The starting design was a nanobody that sat against a largely helical face of a bacterial PIN domain-containing protein, touching it with all three CDR loops.

Target sequence: MSGIKYLLDTNIIIGLYQRNPIVLDLLKSKQVKIDECAYSSITRMELLSYPAITPADIKTIESLLTRMTHLPIVIGIENRAIEIRRNQQMKLPDSIISATAQHHQLELLTLDKRLMGKQ

Starting nanobody: EVQVVESGGGLVQPGGSLRLSCAASGFSSGSIRLYMGWYRQAPGNQHERVAIISLGTPLIYPDSVKGRFTISRDNAKNTGYLQMNSLKSEDTAVYYCATLLLGDDGYFYEYWGQGTQVTVSS

Folding the sequences together gives this model.
Amino acid sequence: MSGIKYLLDTNIIIGLYQRNPIVLDLLKSKQVKIDECAYSSITRMELLSYPAITPADIKTIESLLTRMTHLPIVIGIENRAIEIRRNQQMKLPDSIISATAQHHQLELLTLDKRLMGKQ
Amino acid sequence: EVQVVESGGGLVQPGGSLRLSCAASGFSSGSIRLYMGWYRQAPGNQHERVAIISLGTPLIYPDSVKGRFTISRDNAKNTGYLQMNSLKSEDTAVYYCATLLLGDDGYFYEYWGQGTQVTVSS
């Protein structure tokens, strides 16, 4: 397991940059250490693809991501995401995030109540 | 020791301008600064977010200050600025600078300054 405990969804990372008090309280209450965190390829794509992004923004986001574990979308995650999307009518990015957490047995940290508890 | 110190407050007439500074020091070389923001608190009220400048995310000012306040940052000096124009009596408050850091130890730390008073009086 290499000490990985948490999968951070995109909105948790955005909340760090925006000083979202719910995000800050969540990370503090769980004593989250960045070395215990992972992110999905979907999260990287979402963070780096917003329309007005600058080269300085890219560098900043990538420096944070290098402190975490990148989890690629492997066939096991694809199959799980297909099942989740089919059975729960969840949007594809959310299905991939949930499937990634389930596949790696990580706690998904999210602000979205629909994703909480789905592993 | 990480320190955050505000300056530039004072007494100004309505319609006037002030520029607040937030000097930050004591960061380790491996830490990552995630955001810097300005907040204000009038007596009897909770902290109100005034402006945030962050790494990788564009931010929107609240309607109460939009078009009048501009946040900026000089990374070489580890200093943030809040330019306040067209000041109104309702802008009277203690203004605080806050920053979030990811430390070398992998934990997140939030630091707040002691505040600087801005008073707008007719």

With each chain numbered sequentially, the binder's Leu34, Tyr35, Ser54 and Leu55 gathered around target Tyr17. In CDR3, Leu100, Leu102 and Phe108 covered a hydrophobic patch formed by the target's Leu16, Leu24, Leu27 and Ile34. That loop's backbone hydrogen-bonded to target Ile34 and Arg67, and its Glu110 formed a salt bridge with target Arg19. All structures and binding outcomes here were computed, and none was measured.

In the first round, L59I in CDR2 was predicted to bind better. Leu59 had rested against target Gln18, whereas isoleucine made no lasting contact, so the contacts did not explain the gain. This variant became the parent, the running best on which further substitutions were made.

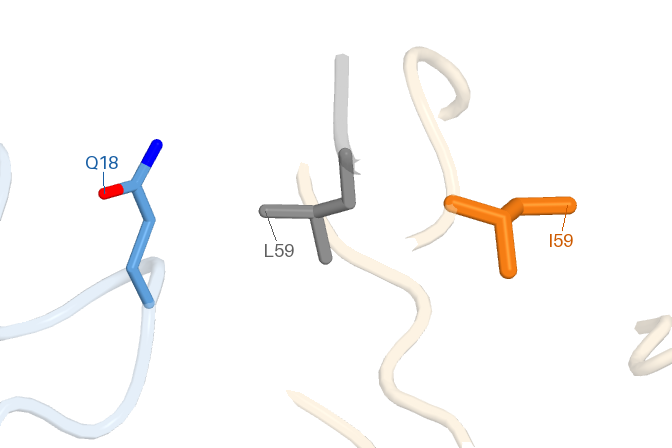
L59I beside target Gln18, with the old side chain in gray, the new one in orange and the target in blue. Each close-up shows one of several predicted models, with close polar atoms joined by dashes; the text follows the consensus of the predictions, so the two can differ.

Round two combined G30H/Y35H/F108P and gave a large predicted loss. His30 gained a backbone hydrogen bond to target Arg67, but His35 no longer reached target Tyr17, and Pro108 gave up the target's Leu16, Leu27 and Ile34. Lost aromatic packing was a plausible cause, though no single substitution could be blamed. The parent was kept.

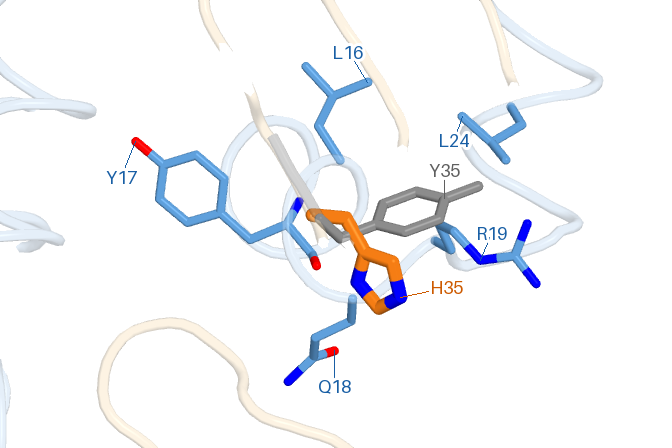
Y35H among target Leu16, Tyr17, Gln18, Arg19 and Leu24.

L102R, in round three, was predicted to bind far more weakly and was dropped. Leu102 in CDR3 had lain against target Ile34 and Arg67. The variant could not be placed reliably, but a positive charge would probably be unwelcome between a hydrophobic side chain and another arginine.

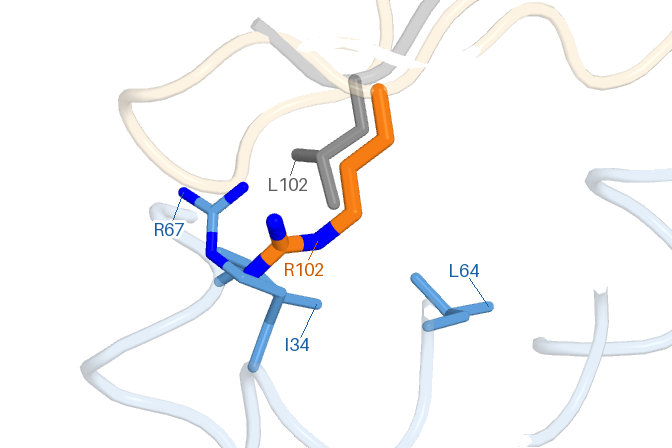
L102R laid onto the parent's pose, with target Ile34, Leu64 and Arg67.

Round four tried T57F in CDR2, which left predicted binding about the same. Thr57 had made no consistent contact, while the new ring reached target Ile14 and Tyr17. Extra contact did not translate into an advantage, and the parent kept its threonine.

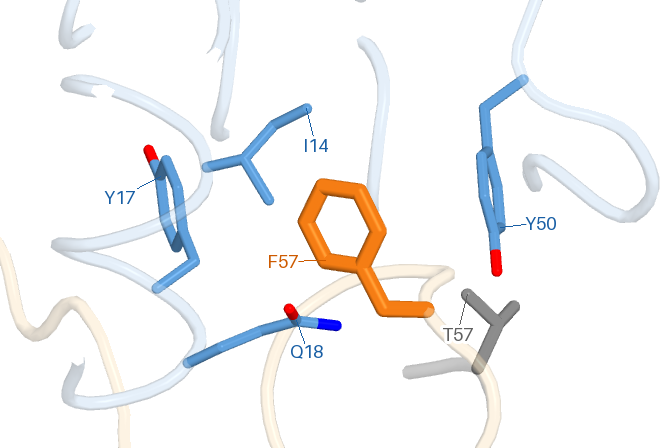
T57F near target Ile14, Tyr17, Gln18 and Tyr50, with the parent laid onto the variant's pose.

In round five, I32M/R33Y/S54F was predicted to be very damaging. In CDR1, Met32 added target Leu64 to its contact with target Ser63, while Tyr33 found no regular partner. In CDR2, Phe54 lay against target Ile14 and Tyr17 but could not make serine's hydrogen bond to the Tyr17 backbone. Binder Leu55 also left that tyrosine, and binder Asp104 lost its backbone bond to target Arg67. The bulkier residues may have unsettled the fit, and none was kept.

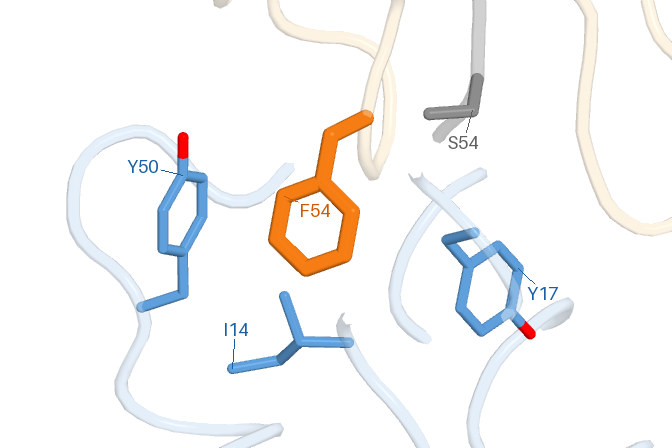
S54F with target Ile14, Tyr17 and Tyr50.

Round six, G30K/G103Y/D105Y, brought a large predicted loss and was discarded. The contacts offered little explanation: Tyr103 preserved the backbone hydrogen bond to target Arg67, and Lys30 and Tyr105 only grazed the target, as their predecessors had. Glycine allows backbone shapes that other residues resist, so replacing it may have strained the loops.

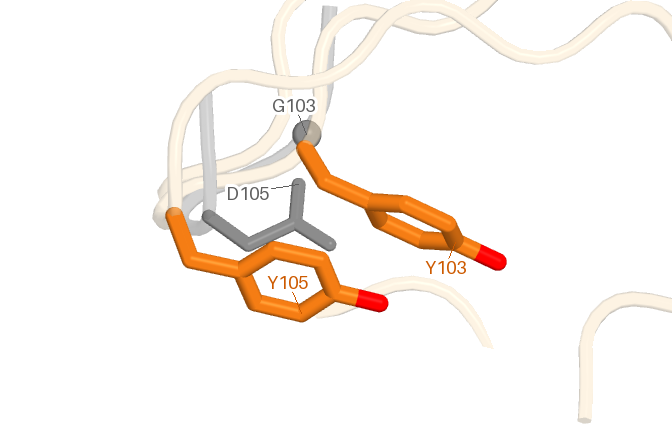
G103Y and D105Y, with no target residue near enough to be drawn.

L34I in CDR1 was predicted to be tolerated in round seven, with no clear change. The binder's isoleucine held on to target Tyr17 and added target Leu16, while binder Ile59 came against target Gln18. Either aliphatic shape seemed to suit this site, and leucine stayed.

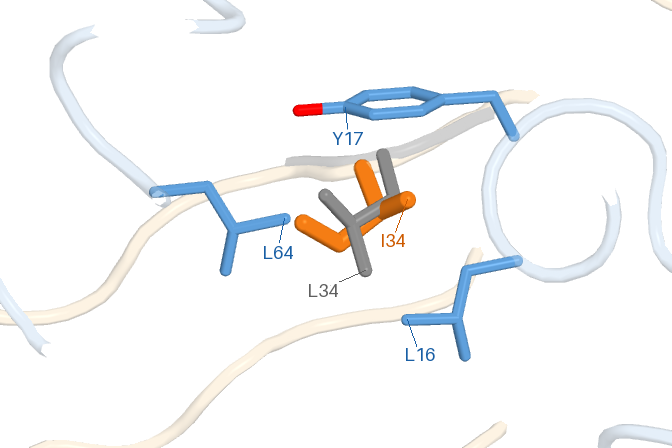
Binder substitution L34I with target Leu16, Tyr17 and Leu64.

The round eight variant, I32M/Y107S/E110G, was predicted to bind much worse. Met32 still met target Ser63, but Ser107 only brushed target Lys33, where tyrosine had covered both that residue and target Val32. Gly110 removed the salt bridge to target Arg19, and binder Tyr35 slipped off target Tyr17. Trimming the CDR3 side chains probably cost both packing and charge pairing, and the parent stood.

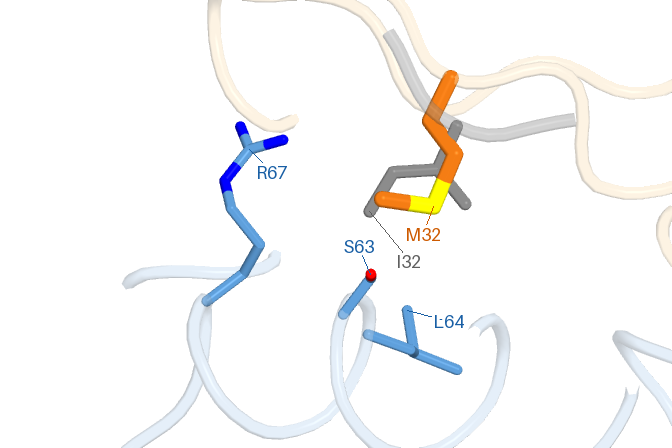
I32M with target Ser63, Leu64 and Arg67.

Round nine tested F108L, which was predicted to be roughly neutral. Leucine kept the contacts with target Leu16 and Ile34 but fell short of target Leu27. This suggested that hydrophobic bulk mattered more here than an aromatic ring. With nothing gained, Phe108 remained.

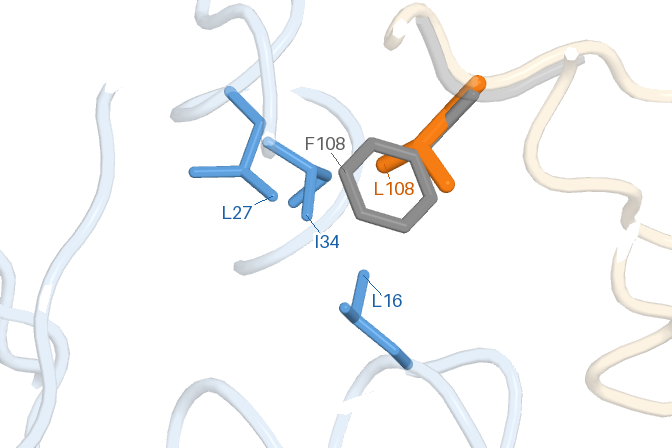
F108L against target Leu16, Leu27 and Ile34.

Y35K/Y107S/F108I, in round ten, was predicted to bind far more weakly and was set aside. No trustworthy arrangement emerged, so the new contacts were unknown. The substitutions removed the rings that had met target Tyr17 and Arg19, target Val32 and Lys33, and the hydrophobic patch. Lys35 might also have been repelled by target Arg19.

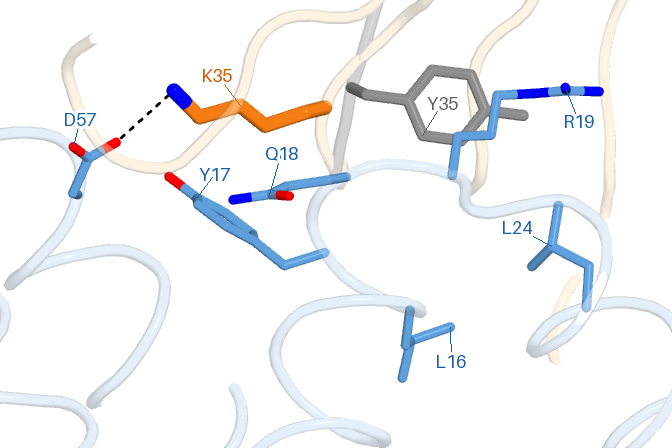
Y35K with target residues including Tyr17, Gln18, Arg19 and Asp57.

Round eleven introduced Y35I/L102P/E110A, for a large predicted loss. The binder's placement was again uncertain, leaving only the old contacts as a guide. Ile35 lacked the ring that had faced target Tyr17, Ala110 could not pair with target Arg19, and Pro102 may have bent CDR3 where leucine had met target Ile34. The parent was unchanged.

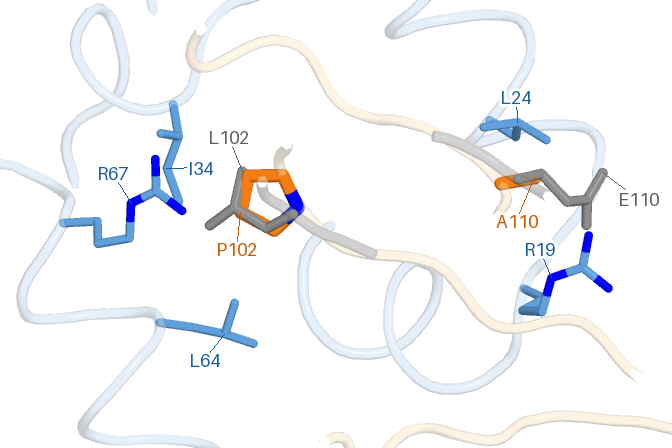
L102P and E110A with target Arg19, Leu24, Ile34, Leu64 and Arg67.

In round twelve, R33L/Y35F/D105N was predicted to bind more tightly. Phe35 kept tyrosine's contacts with target Tyr17 and Arg19 and added target Gln18. Leu33 had no stable contact, and Asn105 only skimmed target Lys33 and Arg67. Elsewhere, binder Glu110 reached target Leu24, although the binder's Tyr39, Ser54 and Leu55 each lost some packing and its Arg49 drew near the like-charged target Arg19. A better-seated ring at position 35 was a plausible reason, but this round alone could not separate the substitutions. All three joined L59I in the new parent.

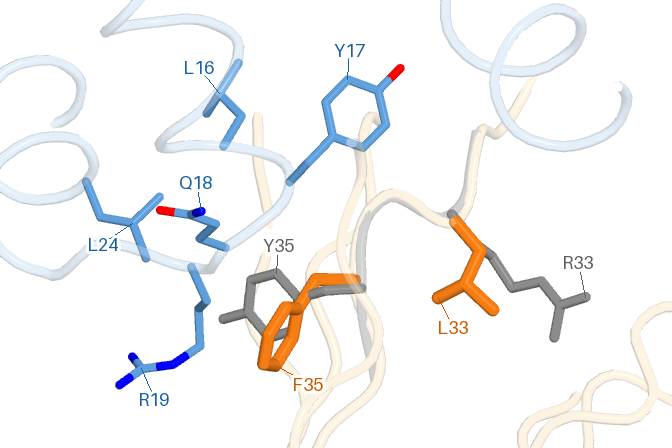
Y35F and R33L with target Leu16, Tyr17, Gln18, Arg19 and Leu24.

Against that parent, F35Q/G56D/L102M in round thirteen was predicted to be highly damaging and was not kept. The modelling gave no dependable placement. Glutamine replaced the ring spanning target Tyr17 to Arg19, and flexible methionine replaced the leucine on target Ile34. Asp56 put a negative charge where glycine had lain near target Asp57. Any of these could have contributed.

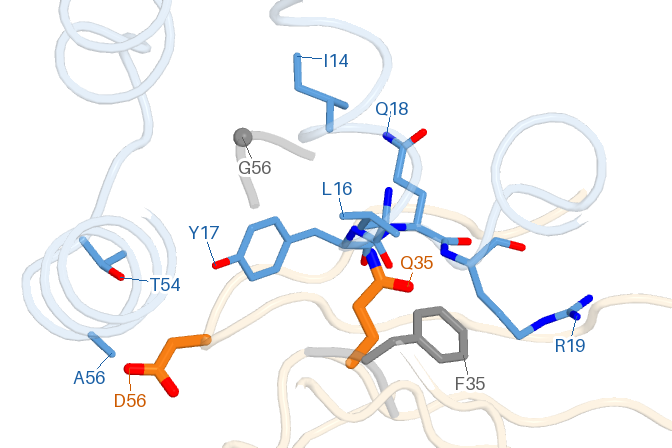
F35Q and G56D laid onto the parent's pose, with target residues including Tyr17, Gln18, Arg19 and Ala56.

Round fourteen, F35Y/D104P/Y107E, produced a large predicted loss. Tyr35 touched the same target residues as phenylalanine, and Pro104 retained the backbone hydrogen bond to target Arg67. Glu107 formed a salt bridge with target Lys33 but let go of target Val32. The new charge pair apparently could not offset the costs, which may have included lost ring packing and a stiffened loop. The parent stayed.

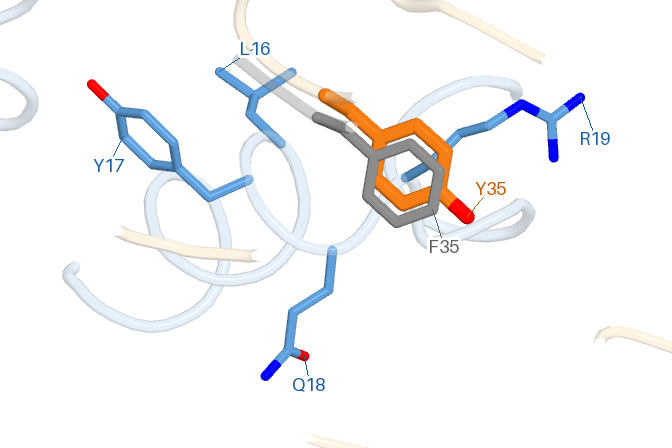
F35Y with target Leu16, Tyr17, Gln18 and Arg19.

F35Y alone, in round fifteen, was predicted to bind worse, so Phe35 was retained. Tyrosine kept target Gln18 and Arg19 but lost target Tyr17. Framework hydrogen bonds also disappeared, from binder Tyr39 to target Arg19 and from binder Arg49 to the backbone of target Gln18. The added hydroxyl seemed to disturb the ring's surroundings, which supported a role for Phe35 in round twelve's predicted gain. The milder loss also suggested that D104P, Y107E or both had added to the damage in round fourteen.

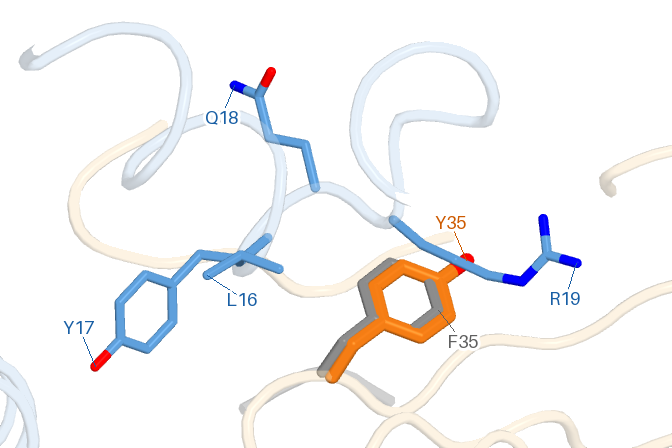
F35Y beside target Leu16, Tyr17, Gln18 and Arg19.

Round sixteen tried S54I/I60T/G106V, which was predicted to bind more weakly and was not adopted. Ile54 settled against target Gln18, while Thr60 lost a faint contact with it. Val106 kept the backbone bond to target Ile34 and added packing along target Lys33 to Asp35. However, backbone bonds to target Arg67 were lost from binder Gly30 and Asp104, with Asn105 bonding instead, and binder Tyr107 left target Val32. The added bulk may have shifted the loops.

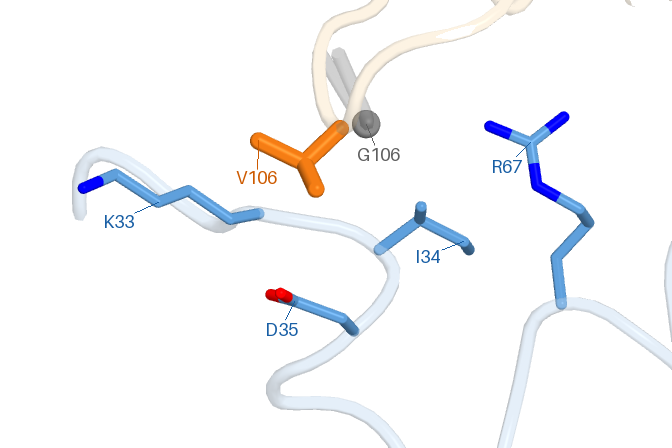
G106V with target Lys33, Ile34, Asp35 and Arg67.

The best design overall was therefore the parent from round twelve, carrying R33L/Y35F/L59I/D105N. It was predicted to bind far better than the start, and its interface was modelled with confidence.

Final sequence: EVQVVESGGGLVQPGGSLRLSCAASGFSSGSILLFMGWYRQAPGNQHERVAIISLGTPIIYPDSVKGRFTISRDNAKNTGYLQMNSLKSEDTAVYYCATLLLGDNGYFYEYWGQGTQVTVSS

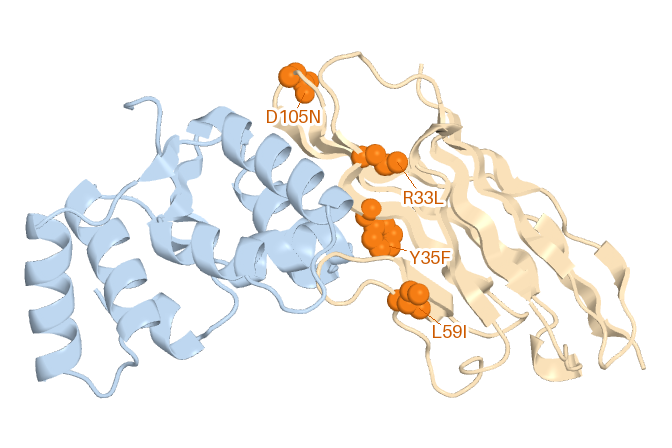
The final complex, with the target in pale blue, the binder in pale orange and the side chains changed from the start as orange spheres.

Taken together, the predictions favored a binder that covered the target's Tyr17 to Arg19 with a nonpolar ring at position 35, phenylalanine ahead of tyrosine, supported by aliphatic residues at binder positions 34 and 55. Over the target's hydrophobic patch, they favored nonpolar CDR3 side chains: Leu102, and phenylalanine or leucine at 108, alongside the untested Leu100. The best design also kept Tyr107 on target Val32 and Lys33, Glu110 paired with target Arg19, and backbone hydrogen bonds to target Ile34 and Arg67, although these were probed only in combination.

The clearest things to avoid were arginine at binder position 102 and the extra hydroxyl at 35. Combinations that stripped interface rings, put proline into CDR3 or replaced loop glycines also gave predicted losses. Reaching more target residues was not enough by itself, and the predictions generally favored preserving the central packing and the polar contacts around it.